Side-chain edits in a minibinder against HigA

The target was the bacterial killer suppression protein HigA.

Target sequence: MKITIPDKKLKKLCEEPSVAQKKLGAKAAEKLKSRLADLSAAQAVTELVAGRPHPVQPNKLGKSFYQKFYNFEHLFALDLNGGLRLVFQADVEPLPLKADESLDWSKVNQICIVFVGDYHD

Starting minibinder sequence: GLEEEETYRAALTAINKSLREFRKKLRKLGGSNSLQAHYLRRQFRKNTAWRAEVQGQLPEAERRRRAAAA

In silico complex, binder last:
């Protein structure tokens, strides 16, 4: 699917292995590369398997996330290593909603990456 | 502690920004009954309730910080 990374520092982290290794450590940087490859190859988020794909509850977020981001809709995470996560949102308009007002992830073919790190910090 | 208090304060700032954005979107919809309008009203209510929860917890976090600093 199509991936956008609006934040310049985050884009560098995702695209440059040396930056990822320095900031996250070798294991997490390798996982980040693998998760990004899976996202690029997938037609929809529902095809993801690796990294325990899961929604994020906004009240579980830490100071670091709140200081950088304030859109708490449909946050979705993939595990990296040691509590580190790759966090993204649907990047489609209008949002593909089910009748119960939940997001239909099977119809999301474009995402934006919004955070990489320990979102409890 | 100080870290806990800082987290609640950052959350309030972020939630207030979130609520401002939802209110802007809802104003543009002008009372619509669309699925998108219902979704946005639900998000607004959830964030309002969350703000109230954080506001209620902040005084206790301040007390814990002061006790730890004493």
């Amino acid at each position: 699917m199509k991936i956008t990374i609006p934040d310049k520092k985050l884009k560098k982290l995702c695209e440059e292995p040396s930056v990822a290794q320095k900031k996250l450590g070798a294991k997490a940087a390798e996982k980040l590369k693998s998760r990004l490859a899976d996202l690029s190859a997938a037609q929809a988020v529902t095809e993801l398997v690796a990294g325990r794909p899961h929604p994020v509850q906004p009240n579980k977020l830490g100071k670091s996330f709140y200081q950088k981001f304030y859109n708490f809709e449909h946050l979705f995470a993939l595990d990296l290593n040691g509590g580190l996560r790759l966090v993204f949102q649907a990047d489609v308009e209008p949002l593909p909603l089910k009748a119960d007002e939940s997001l239909d992830w099977s119809k999301v073919n474009q995402i934006c990456i919004v955070f990489v790190g320990d979102y409890h910090d | 502690g100080l870290e806990e208090e800082e987290t609640y304060r950052a959350a309030l700032t972020a939630i207030n920004k979130s609520l401002r954005e939802f209110r802007k979107k809802l104003r543009k919809l002008g009372g619509s009954n669309s699925l998108q309008a219902h979704y946005l009203r639900r998000q607004f209510r959830k964030n309002t309730a969350w703000r109230a929860e954080v506001q209620g917890q902040l005084p206790e976090a301040e007390r814990r910080r002061r006790a730890a600093a004493a």

All structures and binding effects described here were computed, and confirming them would take experiments.

1. The edit p.Trp50Ser replaced a tryptophan in the binder's second helix that lay against Pro58, Asn59, Tyr66 and Phe72 of the target. Predicted binding was greatly reduced, and the starting design remained the running best. The variant could not be placed reliably on HigA. Serine probably could not cover the largely nonpolar surface that the broad indole ring had spanned.

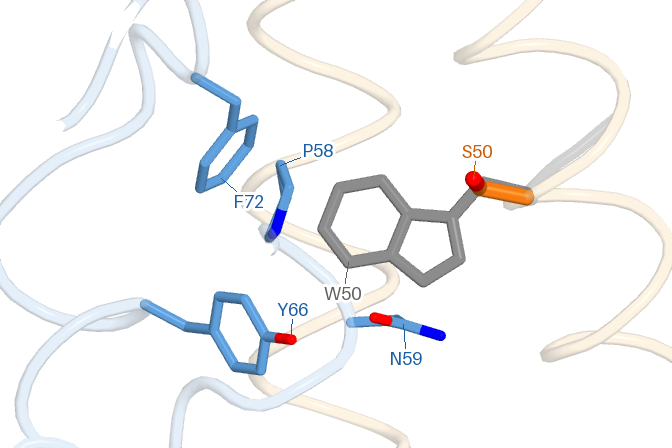
The edit p.Trp50Ser is overlaid on the earlier pose, with the old side chain gray, the new one orange and target Pro58, Asn59, Tyr66 and Phe72 blue. These views use one predicted model apiece and draw its polar contacts as dashes; the description keeps to bonds found in a majority of the models.

2. In the binder's first helix, p.Ala14Glu changed an alanine that touched target Tyr66, Tyr70 and Phe72. This variant ranked far lower than the running best. No dependable binding arrangement emerged, plausibly because a space among aromatic rings that suited a methyl group had little room for a longer, charged side chain.

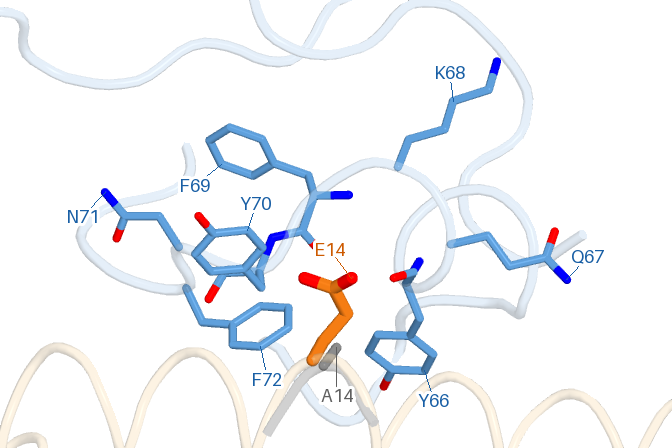
The edit p.Ala14Glu is overlaid on the earlier pose beside target residues Tyr66 through Phe72.

3. The edit p.Glu21Leu replaced a first-helix glutamate of the binder that rested on target Tyr70. Predicted binding was improved, and the variant became the running best. Leu21 lay against target Asn71 instead. Leucine may have covered this loop without the cost of stripping water from a charge, and its strong preference for helices would have suited the position.

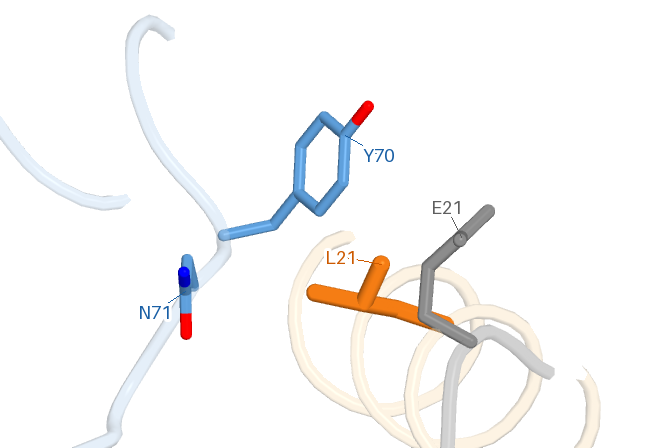
The edit p.Glu21Leu is shown with target Tyr70 and Asn71.

4. With Leu21 carried forward, p.Ser18Leu altered the binder one helical turn earlier, where serine touched target Phe72. The edit was predicted to destabilize the complex severely and was dropped. Its contacts could not be assigned with confidence. The helix probably passed too close to the target ring to admit a bulky, branched side chain.

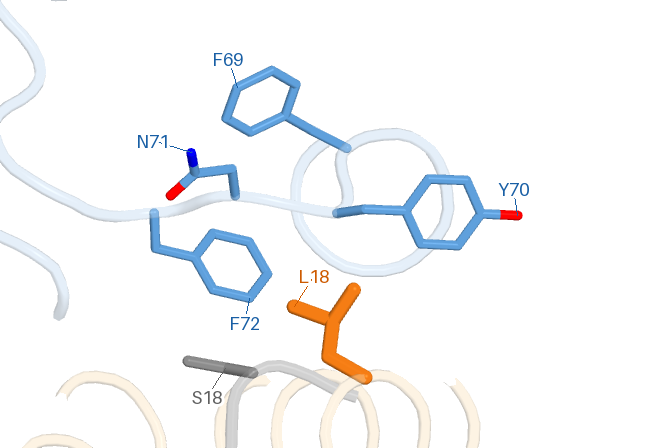
The edit p.Ser18Leu appears beside target Phe69, Tyr70, Asn71 and Phe72.

5. On the binder's second helix, p.Leu35Phe exchanged a leucine that contacted target Leu97 and Glu101. Predicted affinity was much lower, so leucine stayed. The modelled complex was too uncertain to interpret, but a rigid aromatic ring may have fitted this target loop less readily than the smaller aliphatic group.

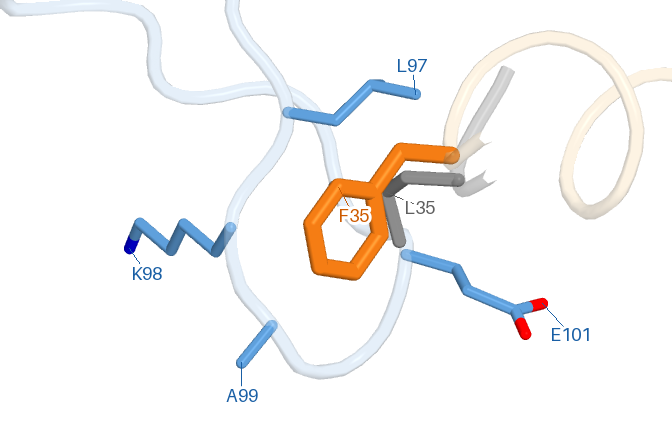
The edit p.Leu35Phe is superimposed on the earlier pose near target Leu97, Lys98, Ala99 and Glu101.

6. The edit p.Ala11Met lengthened a side chain in the binder's first helix that sat against target Tyr66. It was expected to hurt binding badly and was not kept. No trustworthy placement was found. Methionine often pairs well with aromatic rings, so lack of space was a likelier cause than incompatible chemistry.

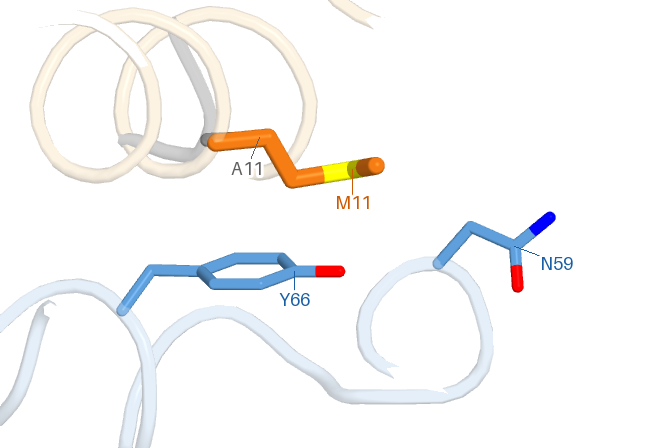
The edit p.Ala11Met is laid onto the earlier pose with target Asn59 and Tyr66.

7. In p.Arg42Lys, lysine replaced a second-helix arginine of the binder that formed a salt bridge with target Glu101. The variant ranked far lower, leaving the running best as it was. Its position on the target was uncertain. Because the positive charge was preserved, the result suggested a need for arginine's longer reach or its ability to donate paired hydrogen bonds to a carboxylate.

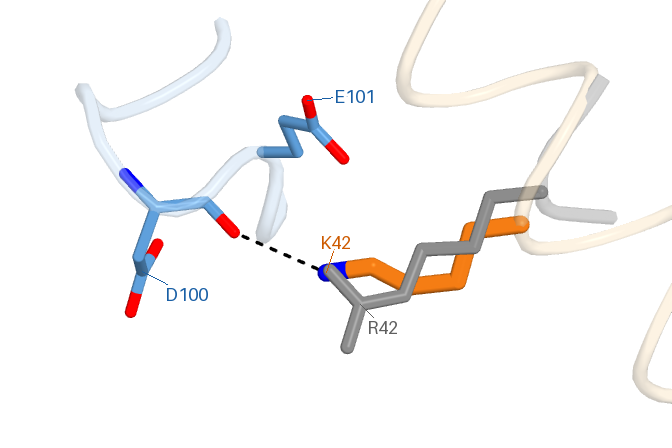
The edit p.Arg42Lys is shown with target Asp100 and Glu101.

8. The edit p.Phe22Leu changed a first-helix phenylalanine of the binder that leaned on target Glu73. Predicted affinity was higher, and the edit joined Leu21 in the running best. Leu22 still touched target Glu73, while binder Leu35 lost its contacts with target Leu97 and Glu101 in this model. These contacts did not explain the gain, although a smaller side chain may have sat more comfortably beside the glutamate.

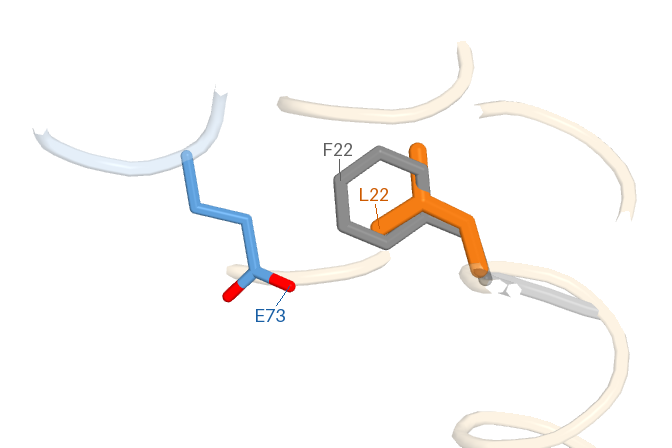
The edit p.Phe22Leu appears next to target Glu73.

9. With p.Ala11Phe, an aromatic ring was added to the binder alanine that contacted target Tyr66. Predicted binding was sharply reduced, and alanine was retained. There was no reliable model of the complex in which to look for ring stacking. As with methionine, the extra bulk probably kept the first helix from settling against the target.

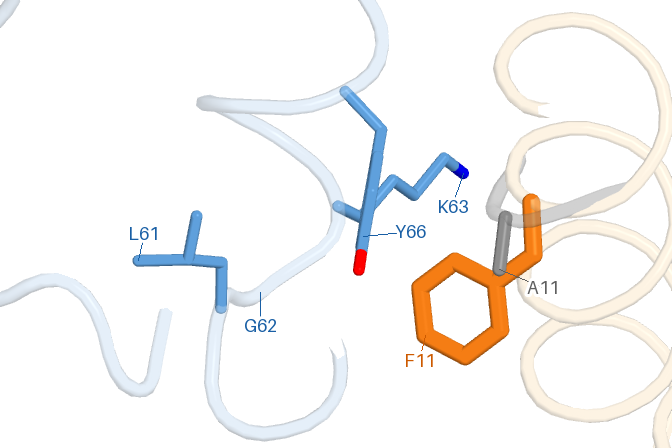
The edit p.Ala11Phe is drawn with target Leu61, Gly62, Lys63 and Tyr66.

10. The edit p.His38Arg replaced a histidine in the binder's second helix that touched target Glu101. It was predicted to stabilize the complex and was carried forward with Leu21 and Leu22. Arg38 kept the contact and added a salt bridge to the same glutamate, while binder Tyr39 gained a hydrogen bond to target Glu73. Histidine is mostly uncharged at neutral pH, so a long, consistently positive side chain was probably a better partner for this acidic part of the target.

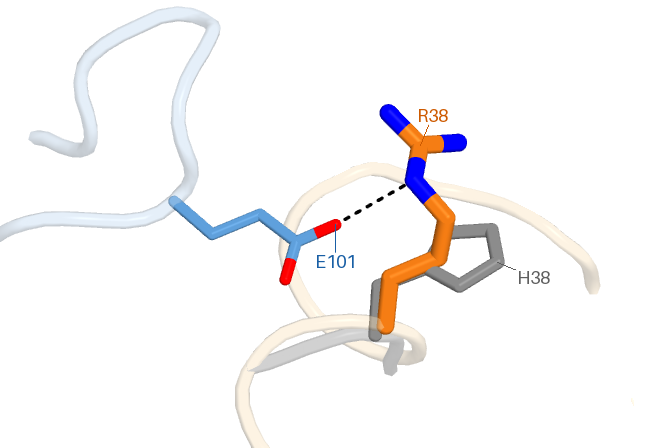
The edit p.His38Arg is shown beside target Glu101.

11. At the same binder position, p.Arg38Tyr exchanged the arginine that lay against target Glu101 and paired with its charge. This variant ranked far below the running best, and Arg38 stayed. No clear binding arrangement was obtained. Tyrosine could not form the salt bridge, and its large ring may also have been hard to accommodate.

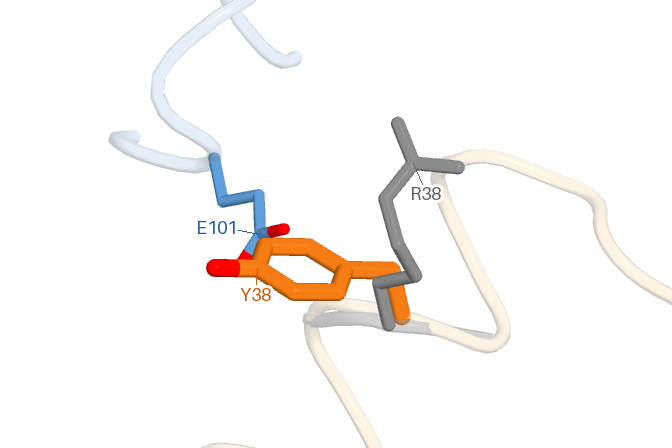
The edit p.Arg38Tyr is overlaid on the earlier pose near target Glu101.

12. The edit p.Ala14Asn placed an amide where the binder's alanine now touched target Tyr66 and Phe72. Predicted affinity was far lower, and the edit was discarded. The new contacts remained unresolved. Since neutral asparagine fared poorly, as glutamate had, charge alone was an unlikely explanation, whereas added size or buried polarity could account for both results.

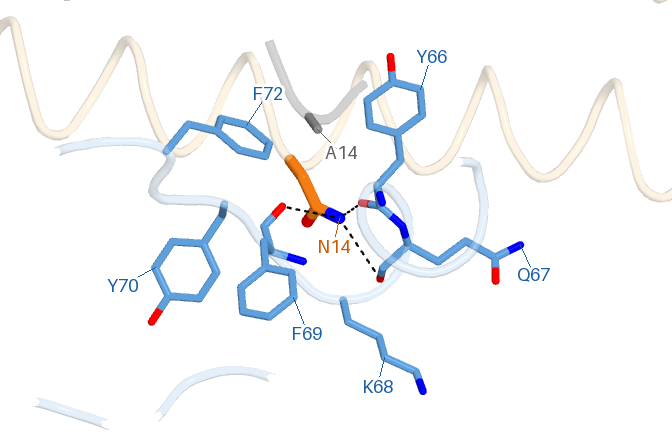
The edit p.Ala14Asn appears among target Tyr66, Gln67, Lys68, Phe69, Tyr70 and Phe72.

13. Near the start of the binder's first helix, p.Thr7Tyr replaced a threonine that rested on target Gly62 and Tyr66. Predicted binding was reduced, so threonine was kept. Tyr7 preserved both contacts, reached target Lys63 and hydrogen-bonded to the backbone of target Leu61, while binder Leu35 lost touch with target Ala99. The added contacts thus brought no net benefit, perhaps because fitting the large ring carried a cost of its own.

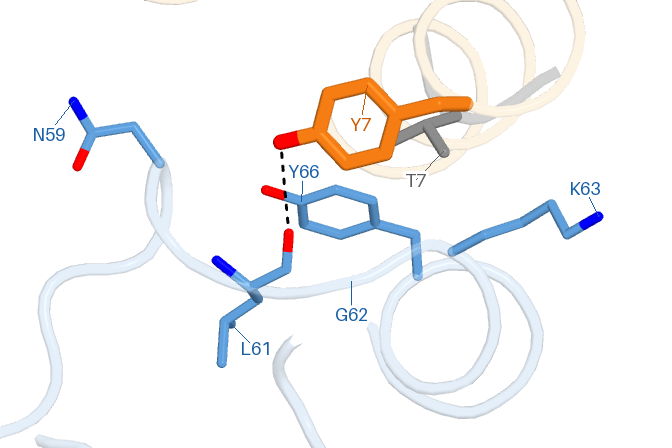
The edit p.Thr7Tyr is shown with target Asn59, Leu61, Gly62, Lys63 and Tyr66.

14. The edit p.Trp50Met put a flexible nonpolar chain in place of the binder tryptophan that spanned target Pro58, Asn59, Tyr66 and Phe72. It was predicted to destabilize the complex greatly and was not adopted. The binder had no well-defined position on HigA. Taken with the serine result, this suggested that the site needed the breadth and flatness of the indole as well as its hydrophobicity.

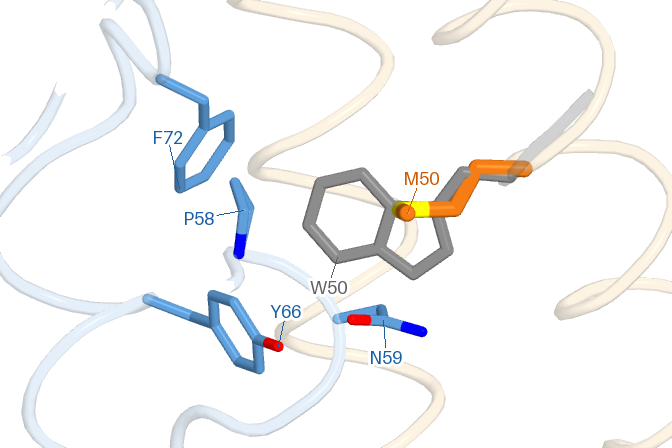
The edit p.Trp50Met is superimposed on the earlier pose with target Pro58, Asn59, Tyr66 and Phe72.

15. The edit p.Arg42Lys was made in a binder that now carried Leu22 and Arg38, with Arg42 still salt-bridged to target Glu101. The variant ranked lower and was set aside. Lys42 only grazed target Asp100 and Glu101. Packing was also lost between binder Thr7 and target Gly62, binder Leu35 and target Ala99, and binder Arg38 and target Glu101. Lysine again seemed unable to match arginine's reach. Nearby Arg38 may have softened the penalty relative to variant 7, but its effect was not separated from that of Leu22.

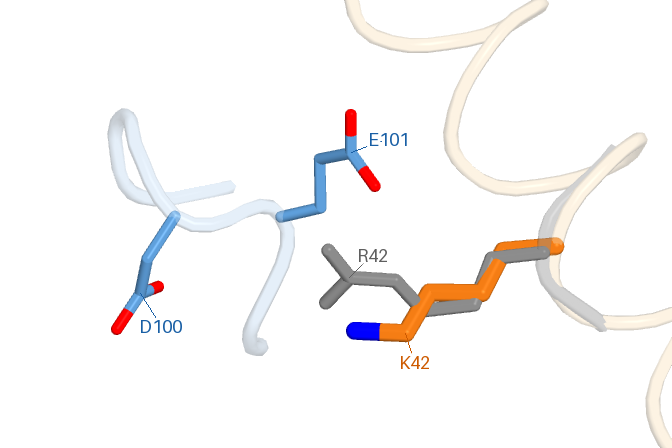
The edit p.Arg42Lys is drawn beside target Asp100 and Glu101.

16. In p.Ala11Glu, glutamate replaced the binder alanine facing target Tyr66. Predicted affinity was much lower, and the running best stood. Glu11 touched target Lys63 and Tyr66 without forming a salt bridge. Meanwhile, binder Thr7 lost contact with target Gly62 and Tyr66, and binder Ala10 with target Lys63. The longer side chain appeared to displace this end of the helix, consistent with the crowding inferred for methionine and phenylalanine.

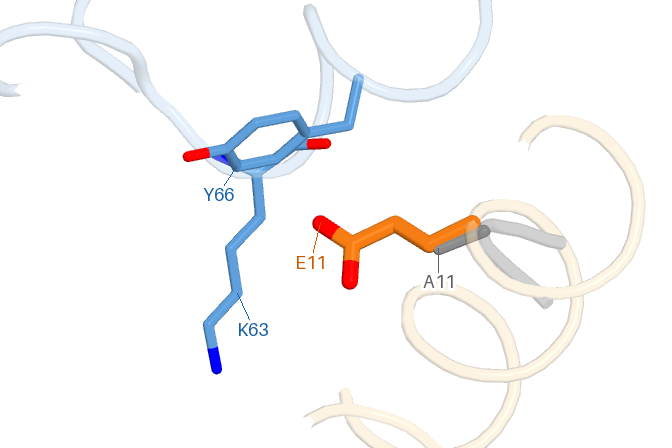
The edit p.Ala11Glu is shown with target Lys63 and Tyr66, with the old binder laid onto the new pose.

17. The edit p.Leu35Phe was applied to the running best, in which the binder's leucine lay against target Leu97, Ala99 and Glu101. It was expected to hurt binding severely, and leucine was retained. As in variant 5, the complex could not be modelled with confidence. A large penalty in both backgrounds pointed to a local mismatch in shape.

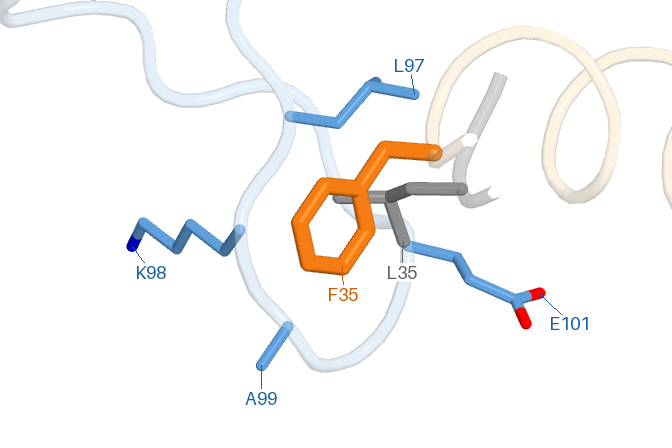
The edit p.Leu35Phe is overlaid on the earlier pose beside target Leu97, Lys98, Ala99 and Glu101.

18. The edit p.Thr7Leu exchanged the binder threonine that contacted target Gly62 and Tyr66. Predicted binding was essentially unchanged, and the running best kept threonine. Leu7 held both contacts and added target Lys63, while binder Leu35 parted from target Ala99. That same loss had accompanied tyrosine, so it was unlikely to explain the tyrosine penalty by itself. Position 7 seemed to tolerate moderate bulk without profiting from it.

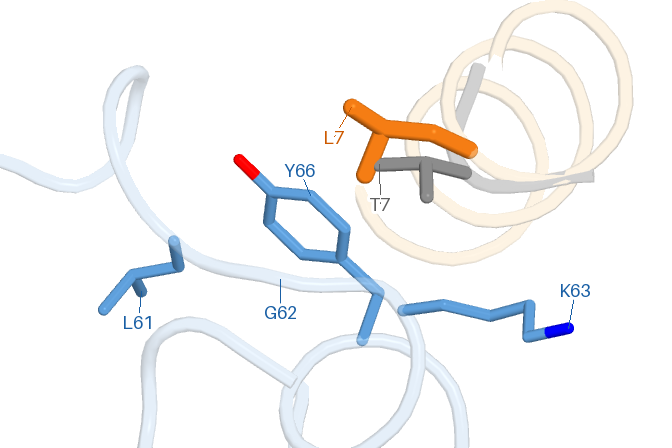
The edit p.Thr7Leu appears with target Leu61, Gly62, Lys63 and Tyr66.

The best design overall was variant 10, which combined p.Glu21Leu, p.Phe22Leu and p.His38Arg. It ranked far higher than the starting design, and its interface was predicted with confidence.

Final sequence: GLEEEETYRAALTAINKSLRLLRKKLRKLGGSNSLQARYLRRQFRKNTAWRAEVQGQLPEAERRRRAAAA

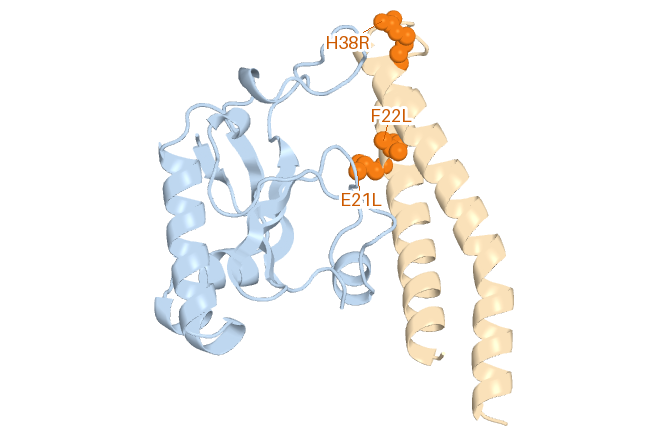
The whole final complex is shown with the target pale blue, the binder pale orange and the side chains that differ from the start as orange spheres.

Around target Tyr66 and Phe72, the predictions favored a broad tryptophan at binder position 50, together with small residues on the first helix: alanine at 11 and 14 and serine at 18. Farther along that helix, they preferred leucine at 21 and 22, against target Asn71 and Glu73. Binder position 7 accepted threonine or leucine.

At the target loop running from Leu95 to Glu101, the predictions favored leucine at binder position 35 and arginines at 38 and 42, both paired with target Glu101. The final model also held salt bridges from binder Glu6 to target Lys63 and from binder Lys25 to target Glu73, and hydrogen bonds from binder Gln36 to the backbone of target Leu95 and from binder Tyr39 to target Glu73, although no edit tested those binder residues.

The predictions argued against enlarging binder positions 11, 14 or 18, shrinking Trp50, substituting lysine for Arg42, or placing tyrosine at 7 or 38 or phenylalanine at 35.